# Mutating a nanobody against a DUF4926 protein

The surface this nanobody covers is a stretch of beta strands and an adjoining loop, where aromatic and aliphatic side chains lie among glutamates. It belongs to the target, a DUF4926 domain-containing protein from Flavobacteriaceae.

Target sequence: MFKLYDVVKSKKEISEDIPIDTTGTVVMVYDEFTPIAYEVEFVNNEMETINVVTVEEEDIRSDSSDL

Starting nanobody: QVQLAESGGGLVQPGGSLRLSCSASGGISDFHLMGWYRQAPGKQRELVASILILLPDLTNYADSVKGRFTISRDNVEKRVYLEMNNLKPEDTAVYYCNAKRVRLDYWGQGTQVTVSS

Folding the sequences together gives this model.
């Protein structure tokens, strides 16, 4: 389960502009749904916003340095 | 400017059905979450149902309406619907359409639903 402002990576192609392993930040949590859903602000390699997209929990993974 | 318009309210007998519709002036594809709330006289506004516009298989319902109400959106991304079946007197309220995009929150003017014999 992710929380607001977690840094994540896409686990699949979300759209043509958002391929697998694209970095994003959680900007909304929808924990009233099953599965839990999120709004994620995805960025390109220049850290420019591509889009804010609704995704399911299984569509993203942690990119935090909590290894 | 976003404007939400509800329709489909009215007077119906217990056990009856109504279908509410909510349209957005620029379509619904700019929103992430849409839903229906209701407010009966003397009560607080409560969530009835919500739907994720980009993941429309994901829906959420108040316990009091599960199995009787269905939220959906149309394929052309212009409207959100609330199909209300087996209506009861306790469903009587003003029903409001709500639409959200990150940090933006929009409300319709409301449509009256009255369930009375």

Numbering is sequential along each chain, not by an antibody scheme. In the starting nanobody, H32 of the CDR1 loop meets target E39 and V52, while L33 rests on target Y30 and F33. The CDR2 leucines L52, L54, L55 and L58 spread over target Y30, F33, P35 and T54 through E56, and framework N60 touches target E32 and F33.

Every structure and binding outcome here is predicted by computation, not measured. Each design is made from, and compared with, the best one so far, called the parent sequence.

## L52S+L58I

Problem: What happens when two CDR2 leucines become serine and isoleucine?

Solution: The design ranks lower and is dropped. In the parent sequence, L52 lies against target Y30, F33 and T54, and L58 against target F33, P35 and E56. The mutant cannot be placed reliably. Lost hydrophobic packing is a plausible cause, but the two mutations cannot be separated.

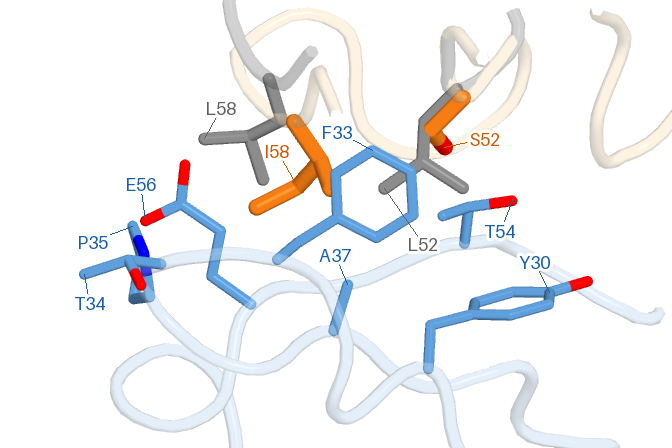
L52S+L58I overlaid on the parent pose near target Y30, F33, P35, T54 and E56, with old side chains gray, new ones orange and target residues blue. Here and below, any dashes link polar atoms that lie close in one sampled model; some don't hold up in repeat predictions, and the text doesn't count them.

## L58R+K100R

Problem: How do arginines fare at CDR2 position 58 and CDR3 position 100?

Solution: Together they are predicted to impair binding. L58 touches target F33, P35 and E56, whereas K100 has no consistent partner. Arginine could in principle pair with target E56, but no dependable pose emerges to support that.

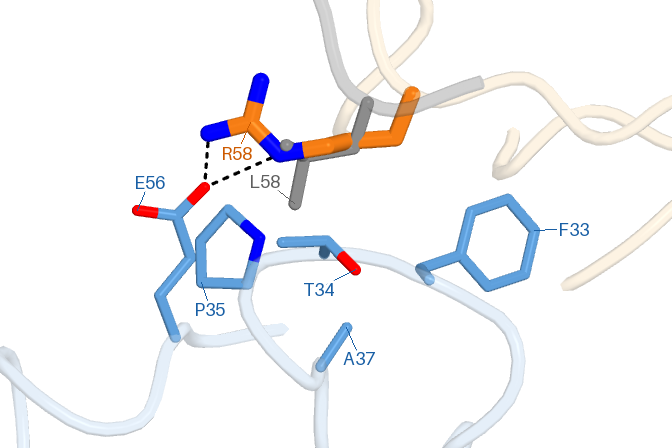
L58R beside target F33, P35 and E56.

## L52I

Problem: What follows from exchanging CDR2 L52 for its isomer, isoleucine?

Solution: This is a poorer predicted binder. Leucine's fit against target Y30, F33 and T54 gives way to an uncertain pose. Isoleucine is similarly hydrophobic but branches nearer the backbone, which suggests that shape matters here.

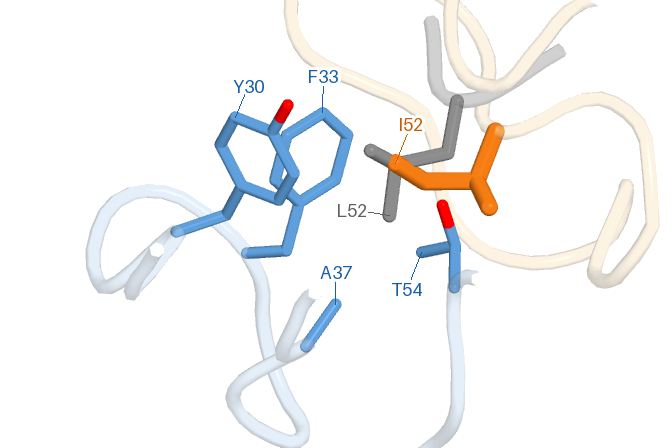
L52I with target Y30, F33, A37 and T54.

## L52F

Problem: How does phenylalanine do at the same position?

Solution: It also gives a predicted loss, so L52 stays. A ring might seem a natural partner for target Y30 and F33, yet the nanobody has no convincing placement. The space that leucine fills may not accommodate a larger, flat group.

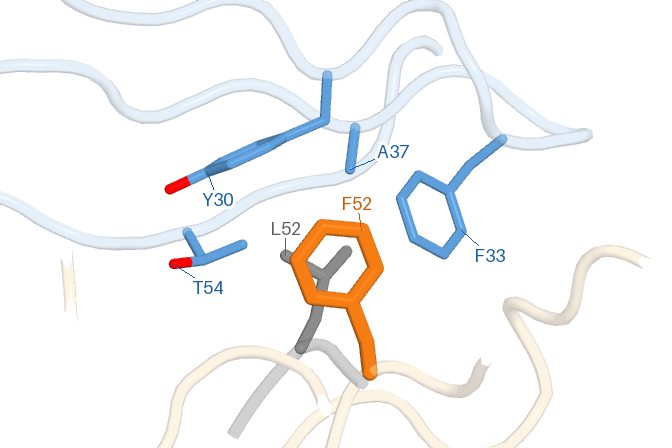
L52F among target Y30, F33, A37 and T54.

## H32K+R101Y

Problem: What comes of lysine at CDR1 position 32 together with tyrosine at CDR3 position 101?

Solution: The pair is a large predicted gain and becomes the parent sequence. H32 packs against target E39 and V52 and hydrogen bonds to E39. K32 keeps both packing partners and hydrogen bonds to the backbone of target V52. R101 has no steady contact, and Y101 only grazes that valine.

Elsewhere in CDR3, V102 now meets target M28, and R103 hydrogen bonds to the backbone of target V27. Lysine's reach and charge may suit this acidic site, and tyrosine may help reposition CDR3, but neither mutation can take the credit alone.

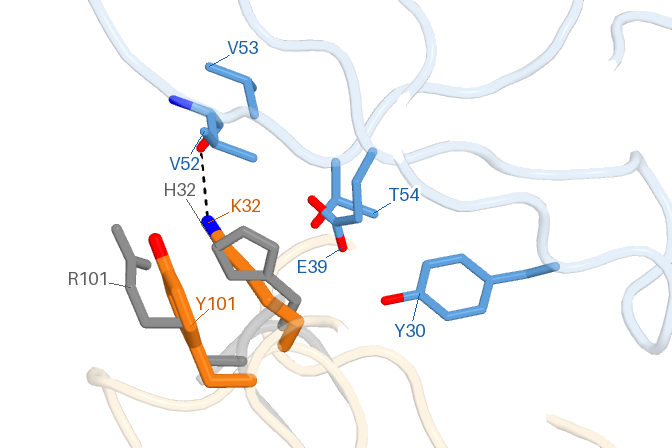
H32K+R101Y near target E39, V52 and T54.

## L58Y

Problem: What is the effect of tyrosine in place of CDR2 L58?

Solution: It is predicted to improve binding and is carried forward. Y58 retains leucine's contacts with target F33, P35 and E56, reaches target A37, and adds a hydrogen bond to E56. Tyrosine seems suited to this mixed patch, offering a ring to the nonpolar residues and a hydroxyl to the glutamate.

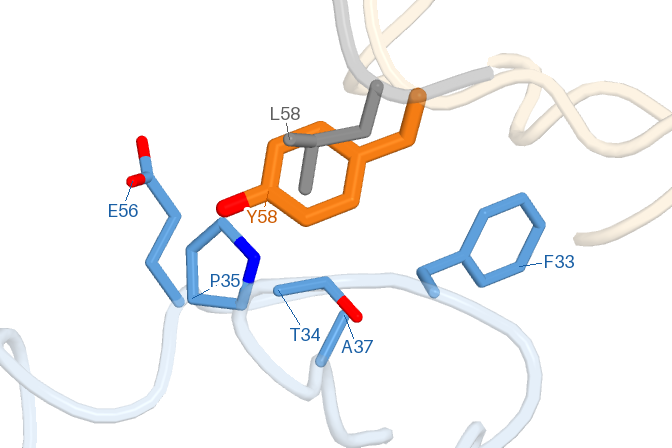
L58Y with target F33, P35, A37 and E56.

## V102I

Problem: How does the design respond when CDR3 V102 grows to isoleucine?

Solution: Its rank is essentially unchanged, and the parent sequence keeps valine. V102 rests on target M28, whereas I102 leans on target E39, and framework N60 loses contact with target E32. The position appears to tolerate this small change, with no net benefit.

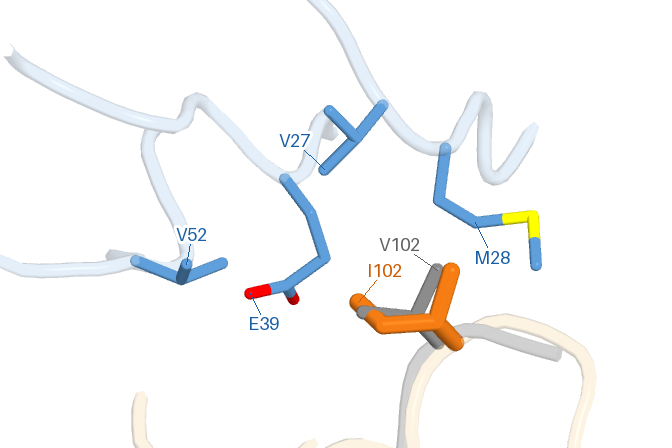
V102I near target V27, M28, E39 and V52.

## K32F

Problem: What does phenylalanine do in place of CDR1 K32?

Solution: It is predicted to diminish binding sharply. Lysine lies along target E39 and V52 and bonds to the V52 backbone, while the mutant has no trustworthy pose. Phenylalanine has neither a charge nor a side-chain hydrogen bond donor, probably a poor match for this polar site.

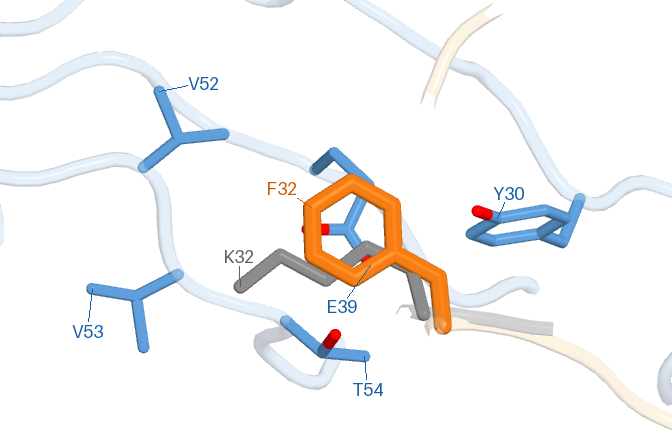
K32F beside target Y30, E39 and V52.

## Y58K+T59M

Problem: How do lysine and methionine fare at CDR2 positions 58 and 59?

Solution: The design ranks far lower. K58 forms a salt bridge with target E56 and still touches target F33, but lacks tyrosine's packing on target P35 and A37. M59, like T59, only brushes F33.

The wider interface shifts too. K32 loses target E39 and its bond to the target V52 backbone, and L55 leaves target T54. Nanobody L33 and S50 pick up target E32, and L54 reaches target E56. These gains and the salt bridge apparently cannot repay the losses.

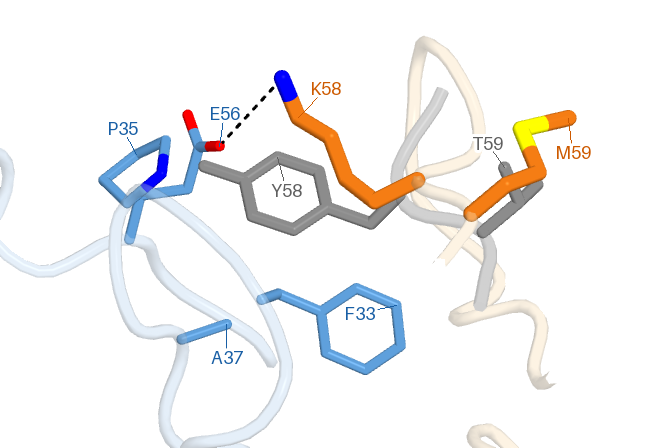
Y58K+T59M with target F33, P35, A37 and E56.

## L54S+L55I

Problem: What happens when CDR2 L54 becomes serine and its neighbour L55 becomes isoleucine?

Solution: The result is a large predicted loss. L54 sits on target T54, and L55 on target T54, V55 and E56, but neither replacement holds a steady contact. L52 also loses target T54, Y58 loses target P35, and K32 moves its hydrogen bond from the target V52 backbone to target T54. Although L33 gains target M28 and E32, CDR2 seems to have loosened its hold on the strand.

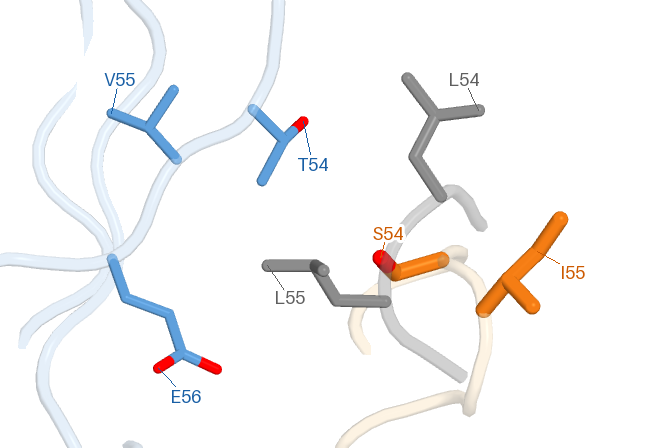
L54S+L55I along target T54, V55 and E56.

## Y58V+R103L

Problem: What is the outcome of valine at CDR2 position 58 with leucine at CDR3 position 103?

Solution: This is a much poorer predicted binder, with no reliable pose. The mutations remove Y58, which spans target F33, P35, A37 and E56, and R103, which bonds to the backbone of target V27. Either removal could contribute.

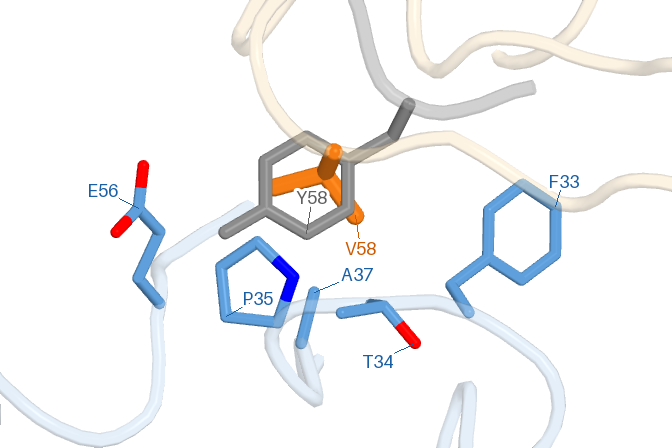
Y58V near target F33, P35, A37 and E56.

## T59W

Problem: How does tryptophan perform in place of CDR2 T59?

Solution: It ranks lower. Both side chains merely skim target F33, so the extra bulk adds no real packing. The contacts do not explain the decline.

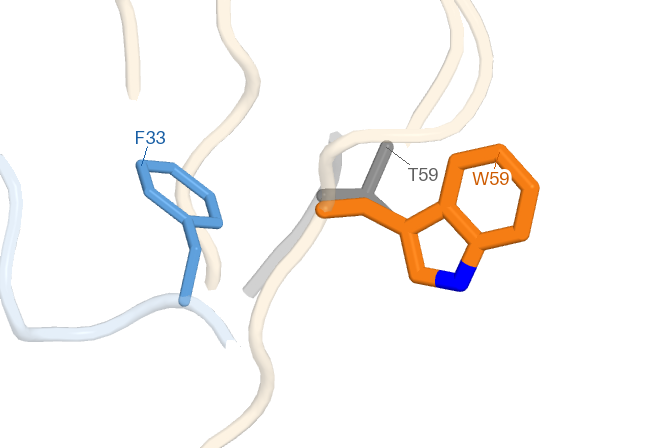
T59W next to target F33.

## Y58K

Problem: What does lysine at CDR2 position 58 do on its own?

Solution: It is predicted to impair binding severely. Tyrosine's packing and its hydrogen bond to target E56 give way to an unsettled pose. Y58K therefore needs no help from T59M to cause a large loss, suggesting that opposite charge is no substitute for the ring's fit.

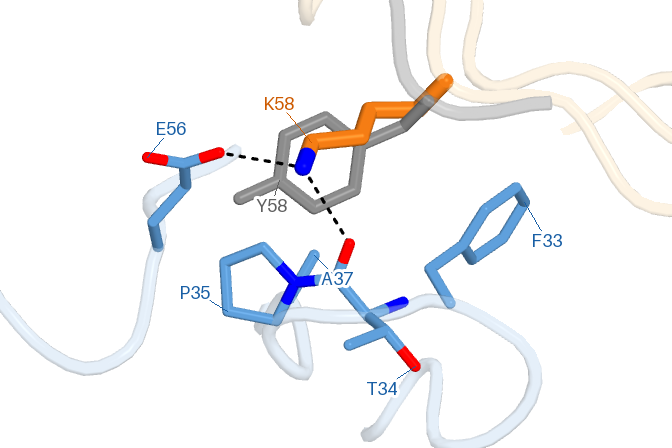
Y58K beside target F33, P35, A37 and E56.

## L55Q

Problem: What follows when CDR2 L55 becomes glutamine?

Solution: The design falls far in rank and cannot be positioned with confidence. Leucine covers target T54, V55 and E56. Glutamine is similar in size, but its amide is costly to bury without partners, so this contact probably depends on nonpolar surface.

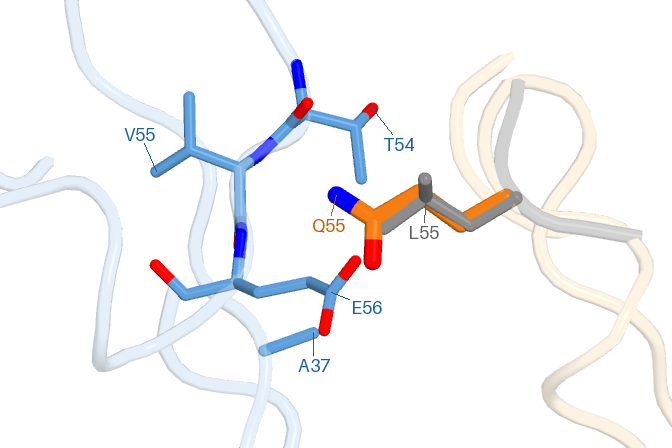
L55Q overlaid on the parent pose, with target A37, T54, V55 and E56.

## Y58G

Problem: How does the nanobody fare with glycine at CDR2 position 58?

Solution: The predicted loss is large, and no clear pose remains. Glycine has no side chain to lay against target F33, P35, A37 and E56 as tyrosine does. It may also make the loop more flexible.

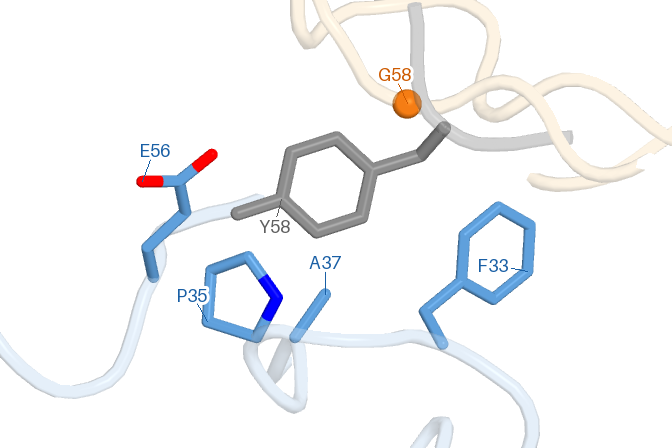
Y58G with target F33, P35, A37 and E56.

## L52F with K32, Y58 and Y101 present

Problem: What does phenylalanine at CDR2 position 52 do in the current parent sequence?

Solution: It is predicted to diminish binding greatly. L52 still contacts target Y30, F33 and T54, and the F52 design again lacks a credible placement. The intervening mutations do not appear to have made room for a ring.

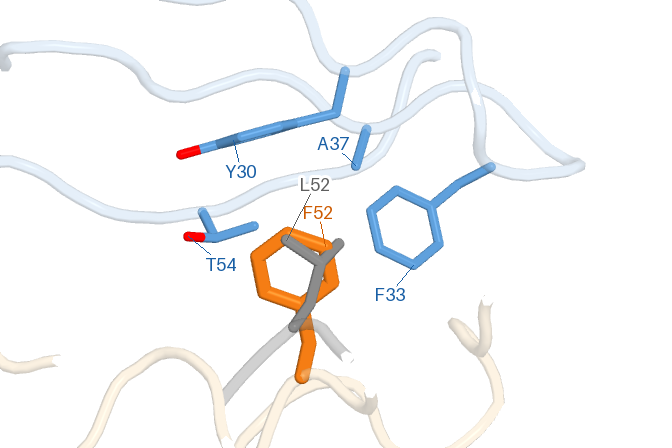
L52F near target Y30, F33, A37 and T54.

## L54T

Problem: What is the effect of threonine in place of CDR2 L54?

Solution: It makes a far poorer predicted binder. The new threonine still touches target T54, but L55 loses that residue. K32 loses target E39 and trades its bond to the target V52 backbone for one to target T54, while nanobody L33 and S50 gain target E32. Keeping the local contact seems insufficient when the surrounding interface shifts.

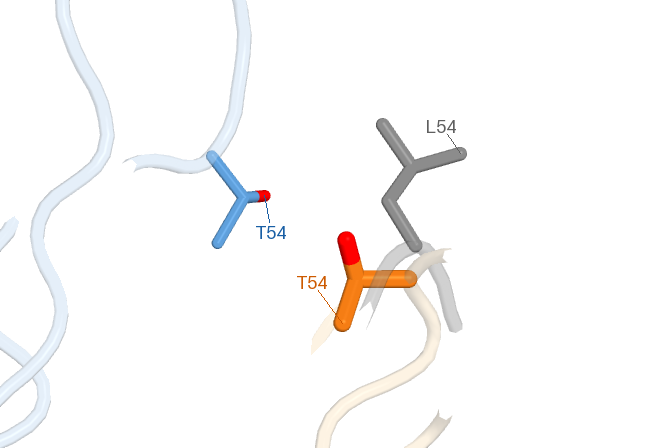
Nanobody mutation L54T beside target T54.

## K32N

Problem: How does asparagine compare with lysine at CDR1 position 32?

Solution: It ranks much lower. N32 touches and hydrogen bonds to target E39, but lacks lysine's packing and backbone bond at target V52. Shorter and neutral, it probably cannot serve both residues at once.

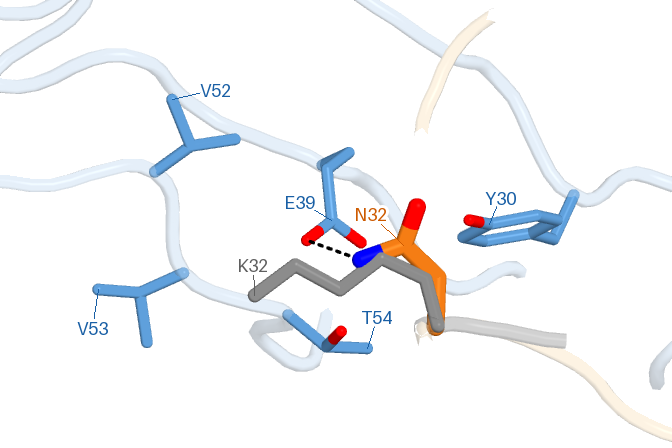
K32N with target Y30, E39 and V52.

## L54E

Problem: What happens when CDR2 L54 becomes glutamate?

Solution: The mutation is predicted to boost binding and is kept. E54 preserves leucine's packing on target T54 and adds hydrogen bonds to that residue's side chain and backbone. It also brings a negative charge close to target E39, but the new bonds appear to outweigh the repulsion. Serine and threonine may be too short to bond in the same way.

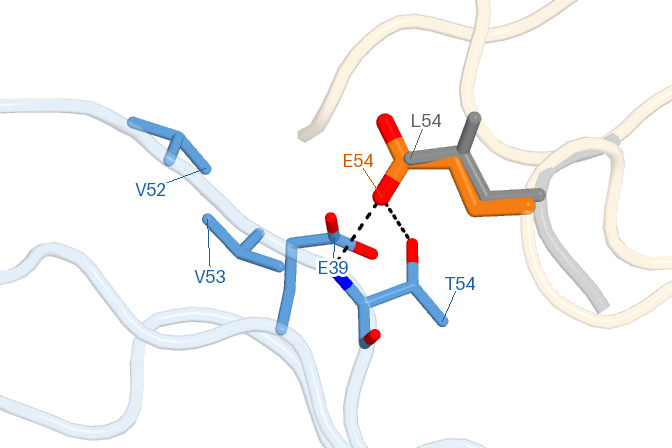
L54E near target E39, V52, V53 and T54.

## H32K+L54E+L58Y+R101Y

The best design carries these four mutations. It is a far better predicted binder than the starting nanobody, and its interface is modelled with confidence.

Final nanobody: QVQLAESGGGLVQPGGSLRLSCSASGGISDFKLMGWYRQAPGKQRELVASILIELPDYTNYADSVKGRFTISRDNVEKRVYLEMNNLKPEDTAVYYCNAKYVRLDYWGQGTQVTVSS

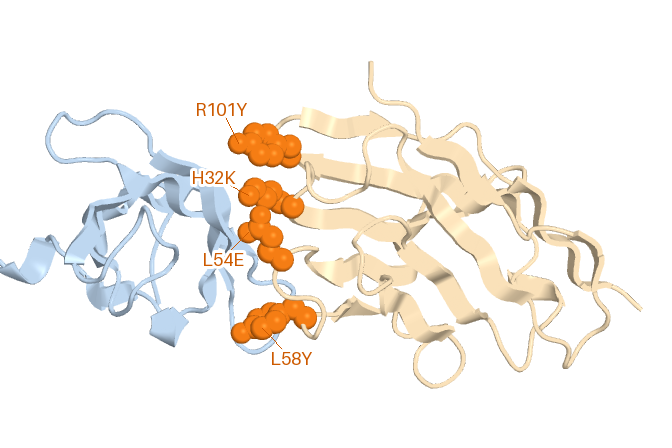
The final complex, with the target pale blue, the nanobody pale orange and side chains that differ from the start as orange spheres.

## What does this target want from a binder?

The predictions favor closely fitted hydrophobic packing, supported by hydrogen bonds to the target's strands. In CDR2, they favor leucine at 52 against target Y30, F33 and T54, and leucine at 55 along target T54 through E56. Position 58 does best with tyrosine, which covers target F33, P35 and A37 while bonding to E56. Position 54 accepts leucine but does better with glutamate, which both packs against and bonds to target T54.

In CDR1, the favored residue at 32 is lysine, which in the final model forms a salt bridge with target E39 and bonds to the target V52 backbone. Nanobody L33 and N60 complete the cover around target F33, and V102 meets target M28, though isoleucine ranks similarly there. The separate contribution of Y101 is unknown.

The predictions disfavor isoleucine or phenylalanine at nanobody position 52, threonine at 54, glutamine at 55, lysine or glycine at 58, tryptophan at 59, and phenylalanine or asparagine at 32. Charge alone is a poor guide to this acidic surface: the models favor side chains whose length and shape keep the packing intact while reaching a hydrogen bond partner.